# Design review: a minibinder for a Clostridium HTH crp-type domain-containing protein

The surface this binder covers is mostly helical, with a patch of hydrophobic side chains, charged residues around it and a short polar loop alongside. It belongs to an HTH crp-type domain-containing protein from Clostridium, and the sequence used here may be just one domain of that protein.

Target sequence: MENLNIPYELKDIYEKYFRKYKDILEVINLRKNQNNISEITQSEIASKLNISQTLVSKCLIRLEHSDKCVKRIKAVVYKVNHTDLMKYGPFNKFVKYLVAIVEIDNFMSLKLKEQAVILHMTKNEIKKVRAYIKLL

The starting design is a 78-residue minibinder with three helices.

Starting sequence: SSTPEETAEFLARRRRYRARMRELLAEIAAVAKSDGGEEAEREIMRLLKELLRVDRLRNDLIDGATPEQKAANRRENQ

In silico complex, binder last:
């Protein structure tokens, strides 16, 4: 299997498509104290970004469970673990998966382990990318 | 079994699907560069759904192919 380089244009899709995650994370990050703890409501985040609170809630679920950027400690209290979505989350790997879909016949029909080997990703990382594609 | 003409037509159809998918990726990239906000996000989602639809069509074509066509496809993708 050939090297699956991610074209720079697809990285732009990542930024543009998931920009709301970056914006939400930044609002939380700017509020953090010296212990990396941010106290902020989802309503305040929604107001600052002029987006719905429902969208904020949906994005925070992914930021916590998929990208592990934040951890909700209490209703309005978040620990900020990291802010680099491209380094740790499935978003970087989502673009890699799309390229594989285009370039490899029947890629989506391959078993989890086969996809993991081809993309040099863990089975759990492939599961996360598959879950995201199902939302489309 | 397939004739050489049927195999050539199969390969041409498969190439057209992949070309379309590459076009869709390029279009997604172009929309991503725009300053379109929510409209751009919706368009990228639409284009991604279309990419997945074309992928299914290509795979249905391949899955229905004869052994000769499948072998020709493997050779072309070397």
């Amino acid at each position: 299997m050939e090297n699956l380089n991610i074209p720079y244009e697809l990285k732009d899709i990542y930024e543009k498509y998931f920009r709301k995650y970056k914006d939400i994370l930044e609002v939380i990050n700017l509020r953090k104290n010296q212990n990396n703890i941010s106290e902020i409501t989802q309503s305040e985040i929604a107001s600052k970004l002029n987006i719905s609170q429902t969208l904020v809630s949906k994005c925070l679920i992914r930021l916590e469970h998929s990208d592990k950027c934040v951890k909700r400690i209490k209703a309005v209290v978040y620990k900020v673990n990291h802010t680099d979505l491209m380094k740790y989350g499935p978003f970087n790997k989502f673009v890699k998966y799309l390229v594989a879909i285009v370039e490899i016949d029947n890629f989506m029909s391959l078993k989890l382990k086969e996809q993991a080997v081809i993309l040099h990703m863990t089975k759990n990382e492939i599961k996360k990318v598959r879950a995201y594609i199902k939302l489309l | 079994s397939s004739t050489p003409e049927e195999t050539a037509e199969f390969l041409a159809r498969r190439r057209r699907y992949r070309a379309r998918m590459r076009e869709l990726l390029a279009e997604i990239a172009a929309v991503a560069k725009s300053d379109g906000g929510e409209e751009a996000e919706r368009e990228i989602m639409r284009l991604l759904k279309e990419l997945l639809r074309v992928d299914r069509l290509r795979n249905d074509l391949i899955d229905g192919a004869t052994p000769e066509q499948k072998a020709a496809n493997r050779r072309e993708n070397q």

Every effect on binding described here, like every structure, is predicted by computation and has not been measured.

At the start, binder Met21, Leu25, Ile28, Ile44, Met45, Leu48, Leu51 and Leu52 form a hydrophobic face across helices 1 and 2. It covers target Leu10, Ile13, Tyr17, Leu98, Ile101, Val102, Met108 and Leu136, with salt bridges and hydrogen bonds around it. All substitutions are in the binder, and each trial is built on and compared with the incumbent, the best design so far.

## Trial 1: E41N+L51K+L52I

E41N+L51K+L52I is predicted to bind far worse, and the starting design stays. In the incumbent, Glu41 forms a salt bridge with target Lys20, while Leu51 and Leu52 rest against target Val102 and Met108. The variant has no reliable placement. Putting lysine against a hydrophobic patch may be costly, but the three effects cannot be separated.

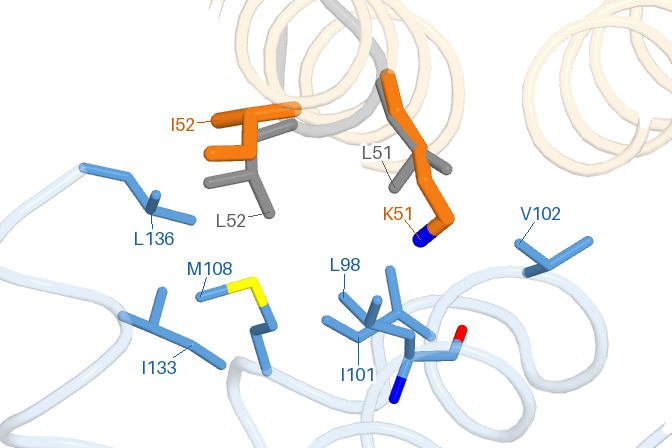
L52I and L51K, laid onto the earlier pose near target Val102 and Met108, with old side chains gray, new ones orange and target residues blue. The close-ups each come from a single predicted structure, whose polar contacts are dashed; the text follows the consensus of the predictions, so the two can differ.

## Trial 2: R18Q+E41D+R42A

Computed binding goes up with R18Q+E41D+R42A, and all three are carried forward. On helix 1, Arg18 only grazes the target, whereas Gln18 hydrogen-bonds to the backbone of target Val102. On helix 2, the shorter Asp41 keeps the salt bridge to target Lys20, and position 42 has no lasting contact either way. Binder Met45 loses target Tyr17, and binder Asn77 its bond to target Asp105. The new backbone bond may help, though no substitution is tested alone.

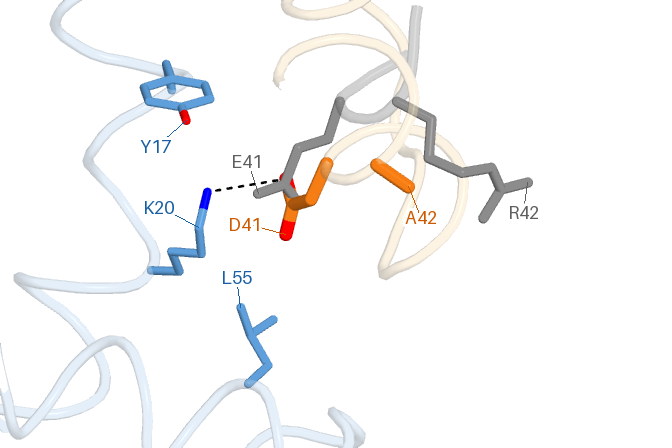
E41D and R42A with target Tyr17, Lys20 and Leu55.

## Trial 3: L25Y

L25Y is strongly disfavored by the calculation and is dropped. Leu25 of helix 1 nestles against target Leu98 and Val102; Tyr25 meets target Ile101 instead, and the binder shifts. The original site probably lacks room for a large ring with a polar tip.

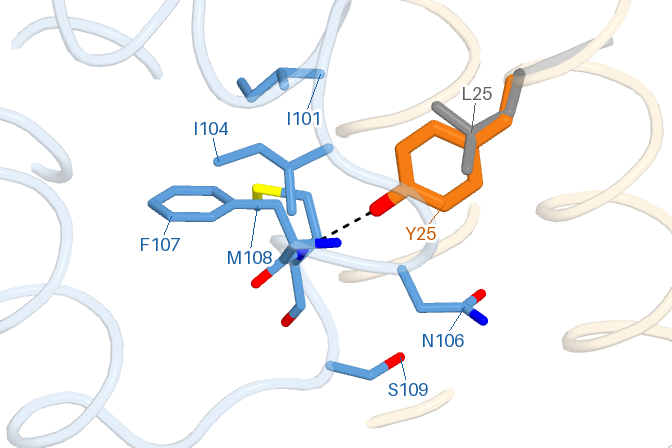
L25Y near target Ile101 and Met108, with the old binder laid onto the new pose.

## Trial 4: A29M

A29M leaves computed binding about level, so alanine stays. Ala29 of helix 1 touches target Ile13, but Met29 lies against target Met86 and Val95 in a shifted pose. Binder Lys33, Ser34 and Met45 pick up target Met86, Lys22 and Leu10, respectively. The longer side chain appears to trade one arrangement for a comparable one.

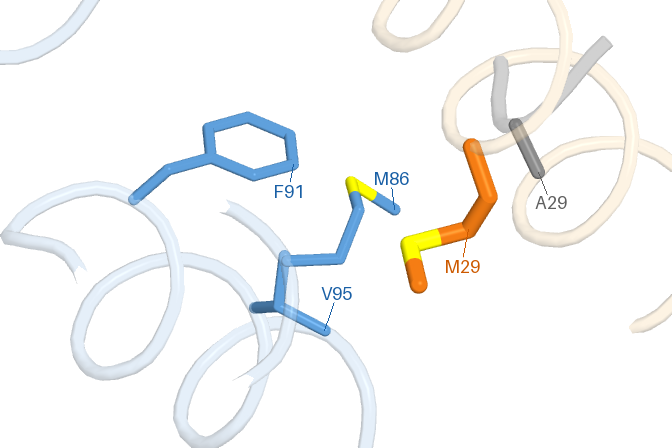
A29M with target Met86, Phe91 and Val95, the old binder overlaid on the new pose.

## Trial 5: N73L

N73L is computed to be roughly neutral and is not kept. Asn73 of helix 3 hydrogen-bonds to target Asp105, which the nonpolar leucine only brushes. That bond seems dispensable, perhaps because binder Arg14 and Arg58 also engage the same carboxylate.

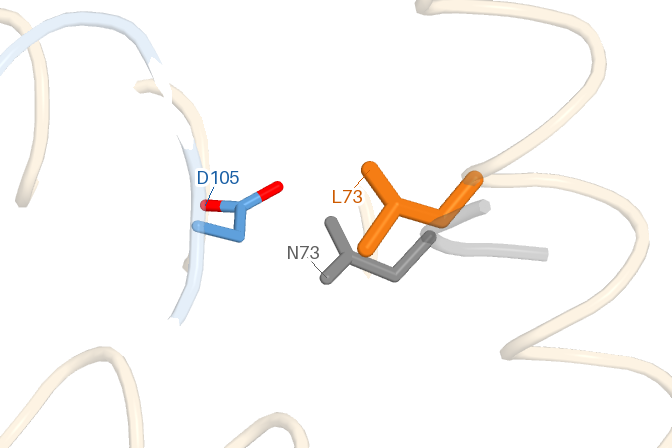
N73L beside target Asp105.

## Trial 6: R14T+K33R+I44L

By the model, R14T+K33R+I44L is about as likely to bind as the incumbent, which stays. Binder Thr14 gives up the salt bridge to target Asp105, and binder Arg58 exchanges its own for packing, while binder Asn77 regains its hydrogen bond there. Binder Arg33 pairs with target Asp84, where the lysine has no steady partner, and binder position 44 moves from target Tyr17 to Tyr14. Gains and losses may cancel.

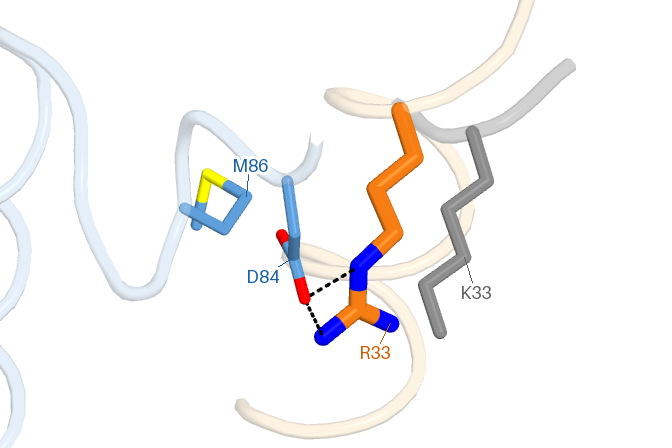
K33R with target Asp84 and Met86, the old binder laid onto the new pose.

## Trial 7: R14P+R22N+L52I

Computed binding goes down sharply with R14P+R22N+L52I, and the set is discarded. The incumbent's Arg14 and Arg22 pair with target Asp105 and Glu103, and its Leu52 contacts target Met108. The variant cannot be placed with confidence. It removes two positive charges facing acidic residues, and proline may also distort helix 1.

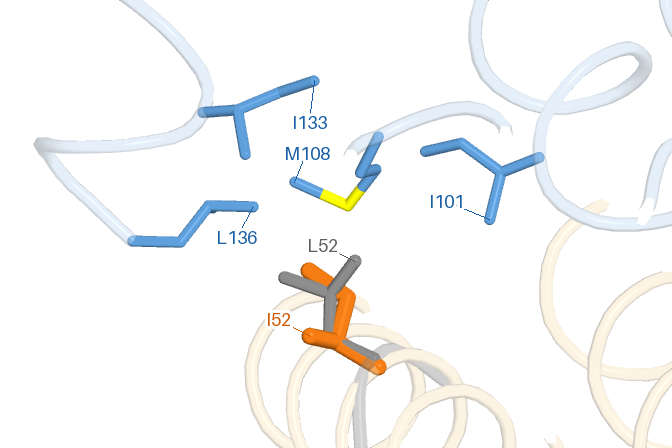
L52I laid onto the earlier pose, among target Ile101, Met108, Ile133 and Leu136.

## Trial 8: S34G+R58Q+N59D

S34G+R58Q+N59D is much less likely to bind, by the model, and the incumbent stands. Binder Ser34, in a loop, makes a backbone hydrogen bond to target Lys16. On helix 2, Arg58 bonds to the backbone of target Ile101 and Val102 and pairs with target Asp105, while Asn59 bonds to the backbone of target Asn106. No dependable pose emerges for the variant. Removing a positive charge and adding a negative one near the target's aspartate is a plausible cause.

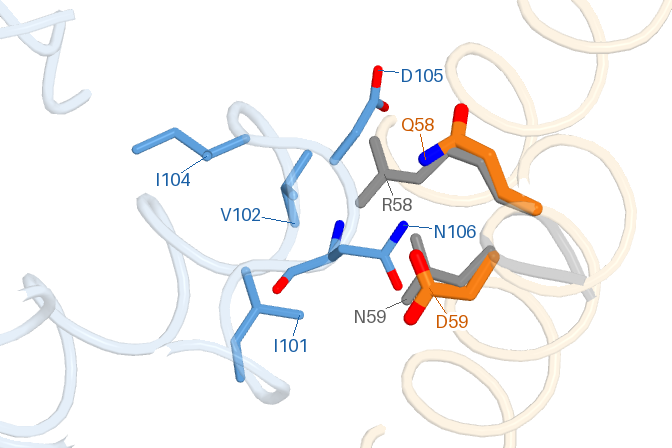
R58Q and N59D laid onto the earlier pose, beside target Ile101, Val102, Asp105 and Asn106.

## Trial 9: E38G+R58M+N77R

E38G+R58M+N77R is computed to be highly unfavorable and is not adopted. Binder Gly38 loses the glutamate's hydrogen bond to target Ser52, and binder Met58 keeps none of the arginine's polar contacts, merely skimming target Asp105. In the shifted pose, Arg77 of helix 3 pairs with that aspartate and bonds to the backbone of target Glu103. An arginine supplied from elsewhere apparently does not make up the losses.

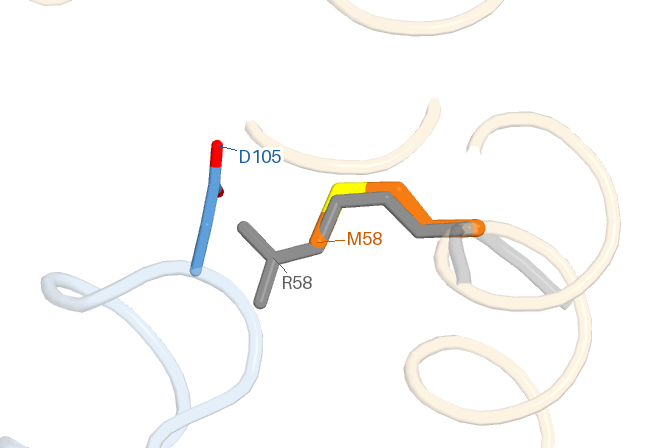
R58M near target Asp105, with the old binder overlaid on the new pose.

## Trial 10: R14K

R14K is predicted to bind about equally well, so arginine remains. Lysine preserves the salt bridge from helix 1 to target Asp105. Binder Lys33 gains contact with target Glu9, and binder Asn77 a hydrogen bond to target Asp105, without evident benefit. Together with the threonine in trial 6, this suggests that binder position 14 has some latitude.

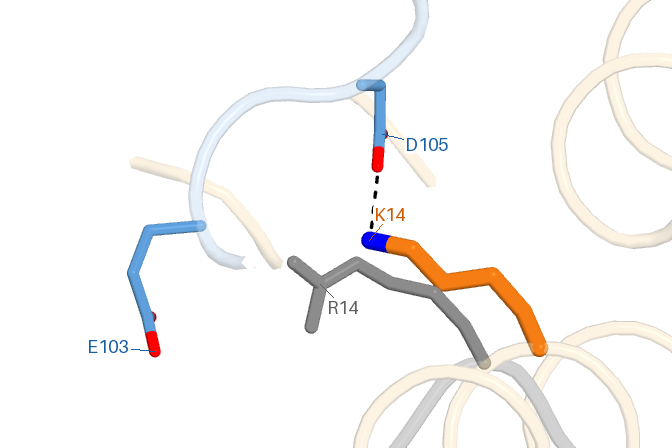
R14K with target Glu103 and Asp105.

## Trial 11: S34G+R58D+N73I

The calculation heavily disfavors S34G+R58D+N73I, leaving the incumbent in place. Binder Ser34 normally bonds to target Lys16, and binder Arg58 and Asn73 both engage target Asp105. The variant's pose is too uncertain to read. Charge reversal at binder position 58 is a likely culprit, although glycine could also loosen the binder's loop.

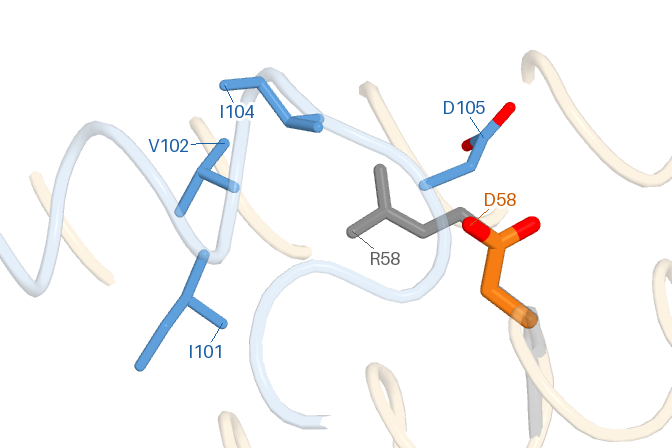
R58D laid onto the earlier pose, facing target Ile101, Val102 and Asp105.

## Trial 12: M21F+M45Y+L48M

With M21F+M45Y+L48M the design is predicted to bind much worse, and none of the three is kept. In the incumbent, Met21 covers target Ile101 and Val102, Met45 touches target Leu136, and Leu48 sits among target Phe94, Leu98 and Leu136. The variant finds no convincing pose. Two added rings and a reshaped central side chain may spoil the fit despite remaining largely hydrophobic.

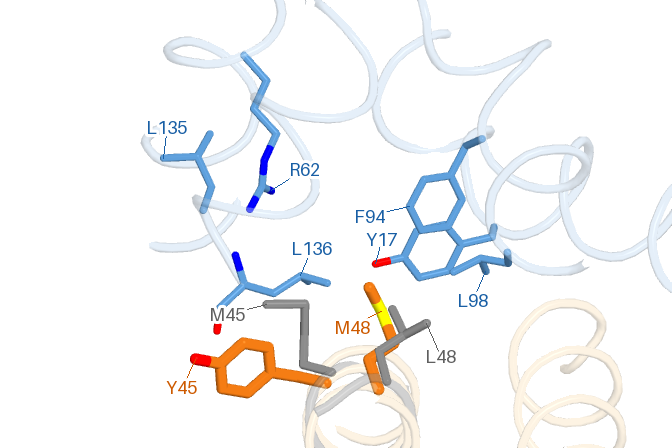
M45Y and L48M laid onto the earlier pose, near target Tyr17, Phe94, Leu98 and Leu136.

## Trial 13: L52F

Computed binding changes little with L52F, and leucine is retained. Leu52 of helix 2 leans on target Met108, whereas Phe52 reaches target Leu98, Ile133 and Leu136. This part of the hydrophobic patch seems to accept a ring without rewarding it.

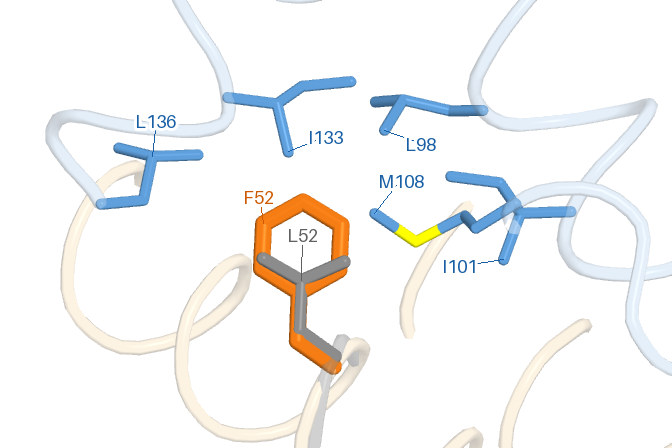
L52F among target Leu98, Met108, Ile133 and Leu136, with the old binder laid onto the new pose.

## Trial 14: M45D

M45D is favored by the calculation and joins the incumbent. Met45 of helix 2 makes a nonpolar contact with target Leu136. Asp45 instead hydrogen-bonds to target Tyr17 and forms salt bridges with target Lys58 and Arg62. One turn away, binder Asp41 gains packing against that tyrosine and its own bridge to target Lys58. The likely lesson is that this position faces a basic, polar border, which a carboxylate suits better than methionine does.

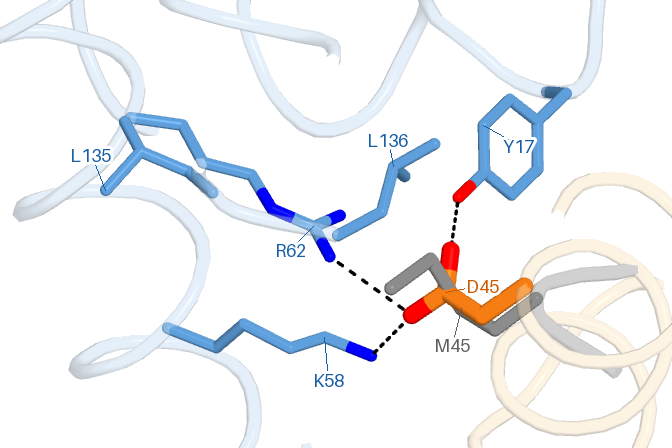
M45D with target Tyr17, Lys58, Arg62 and Leu136.

## Trial 15: K33R+D41S+L51Y

K33R+D41S+L51Y makes the design far less likely to bind, by the model, and is set aside. The pose moves: binder position 33 goes from target Asp12 to Glu103, and Tyr51 of the binder lands on target Leu10, where the leucine skims target Ile101 and Val102. Binder Ser41 meets target Asp84 and Met86 in place of Tyr17, Lys20 and Lys58. Helix 1 also loses packing against target Leu10 and Ile13. The missing charge, the added bulk or both may dislodge the binder.

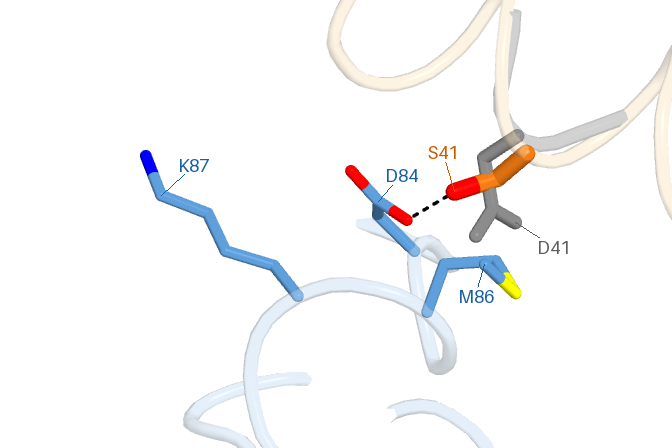
D41S with target Asp84, Met86 and Lys87, the old binder overlaid on the new pose.

## Trial 16: K33R+E38K+L51F

Computed binding goes down with K33R+E38K+L51F, so the incumbent holds. Binder Phe51 packs more fully than leucine, against target Leu98, Ile101 and Val102. However, binder Arg33 loosens the contact with target Asp12, and binder Lys38 lacks the glutamate's bond to target Ser52. Binder Asp41 also loses target Tyr17 and Lys58, and binder Ala29 loses target Leu10. Added packing at one spot seems not to repay these losses.

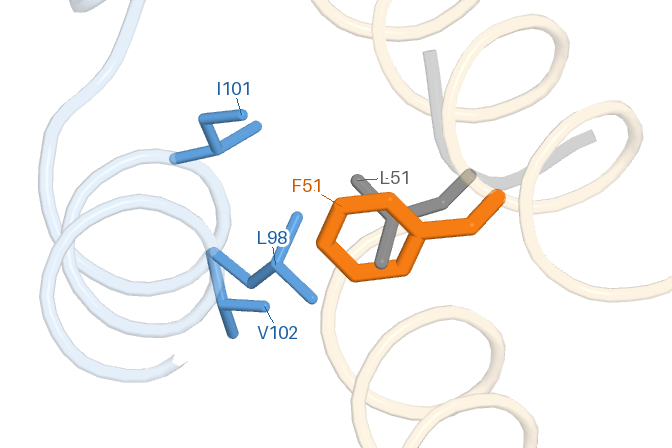
L51F against target Leu98, Ile101 and Val102.

## Trial 17: R14K+Q18R+D55L

The calculation has no clear preference on R14K+Q18R+D55L, which is not carried forward. Binder Lys14 keeps the bridge to target Asp105, and binder Leu55 touches target Ile101 as the aspartate does. Binder Arg18 lies against target Val102 without the glutamine's backbone bond. Binder Asn77 regains its bond to target Asp105, while binder Met21, Ala29 and Leu52 lose some packing. The result cautions against crediting Gln18 alone for trial 2.

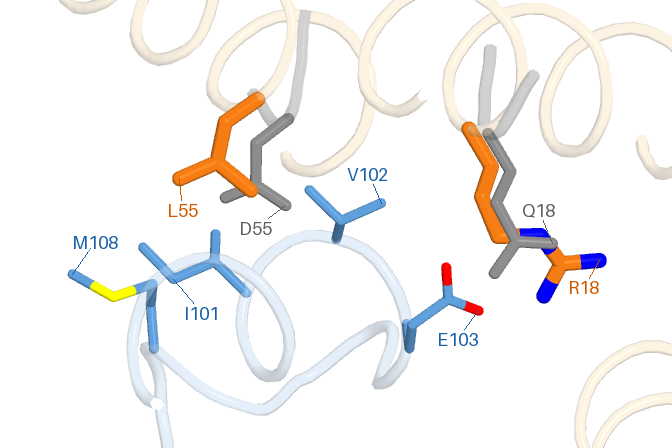
Q18R and D55L with target Ile101, Val102, Glu103 and Met108.

## Trial 18: R58D

R58D alone is predicted to bind far worse, and arginine stays. The variant has no trustworthy pose, so the explanation is inferred. Aspartate cannot donate the arginine's hydrogen bonds to the backbone of target Ile101 and Val102, and it would repel target Asp105. This substitution could by itself account for trial 11.

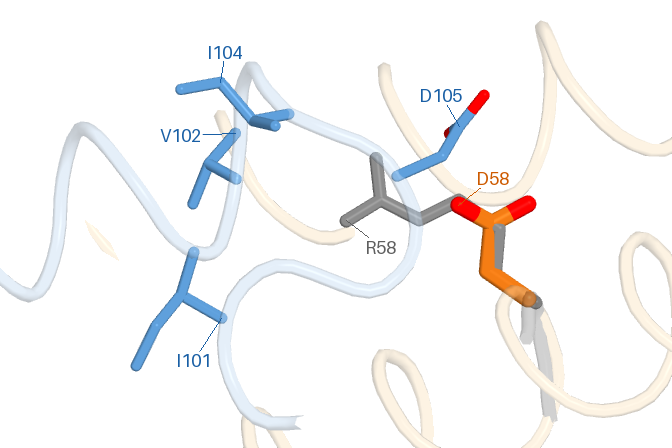
R58D laid onto the earlier pose, with target Ile101, Val102, Ile104 and Asp105.

## Final design: R18Q+E41D+R42A+M45D

The best design combines the substitutions of trials 2 and 14. It is predicted to bind far better than the start, and its interface is modelled with confidence.

Final sequence: SSTPEETAEFLARRRRYQARMRELLAEIAAVAKSDGGEEADAEIDRLLKELLRVDRLRNDLIDGATPEQKAANRRENQ

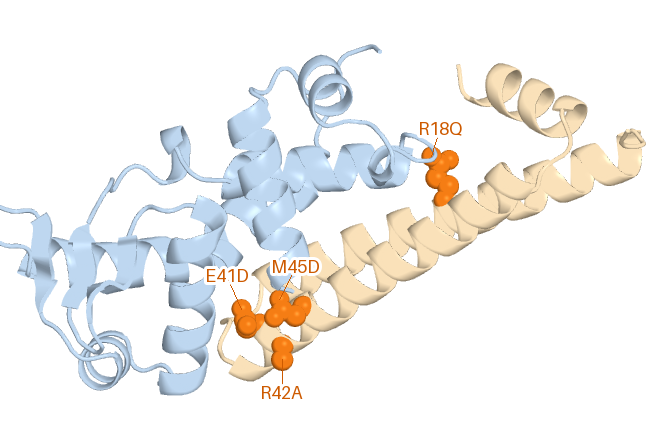
The whole final complex, with the target pale blue, the binder pale orange and the side chains that differ from the start as orange spheres.

## What this target wants from a binder

The predictions favor arginine at binder position 58, where one side chain engages both the backbone of target Ile101 and Val102 and the charge of target Asp105. Every variant lacking it fares far worse, although only aspartate is tested alone. Other partners of Asp105 look more negotiable: binder position 14 accepts lysine, and position 73 leucine.

At the target's basic border of Lys20, Lys58 and Arg62, the calculation favors short acidic side chains. Binder Asp45 has the support of a single substitution, while the case for binder Asp41 rests on its contacts and on combined changes.

Between these polar sites, the favored design keeps aliphatic side chains at binder Met21, Leu25, Leu48, Leu51 and Leu52, with phenylalanine tolerated at 52. The predictions argue directly against tyrosine at binder position 25 and aspartate at 58. With less certainty, because the substitutions come in groups, they also discourage proline at 14, lysine or aromatic rings at 51, and adding rings at 21 and 45 together.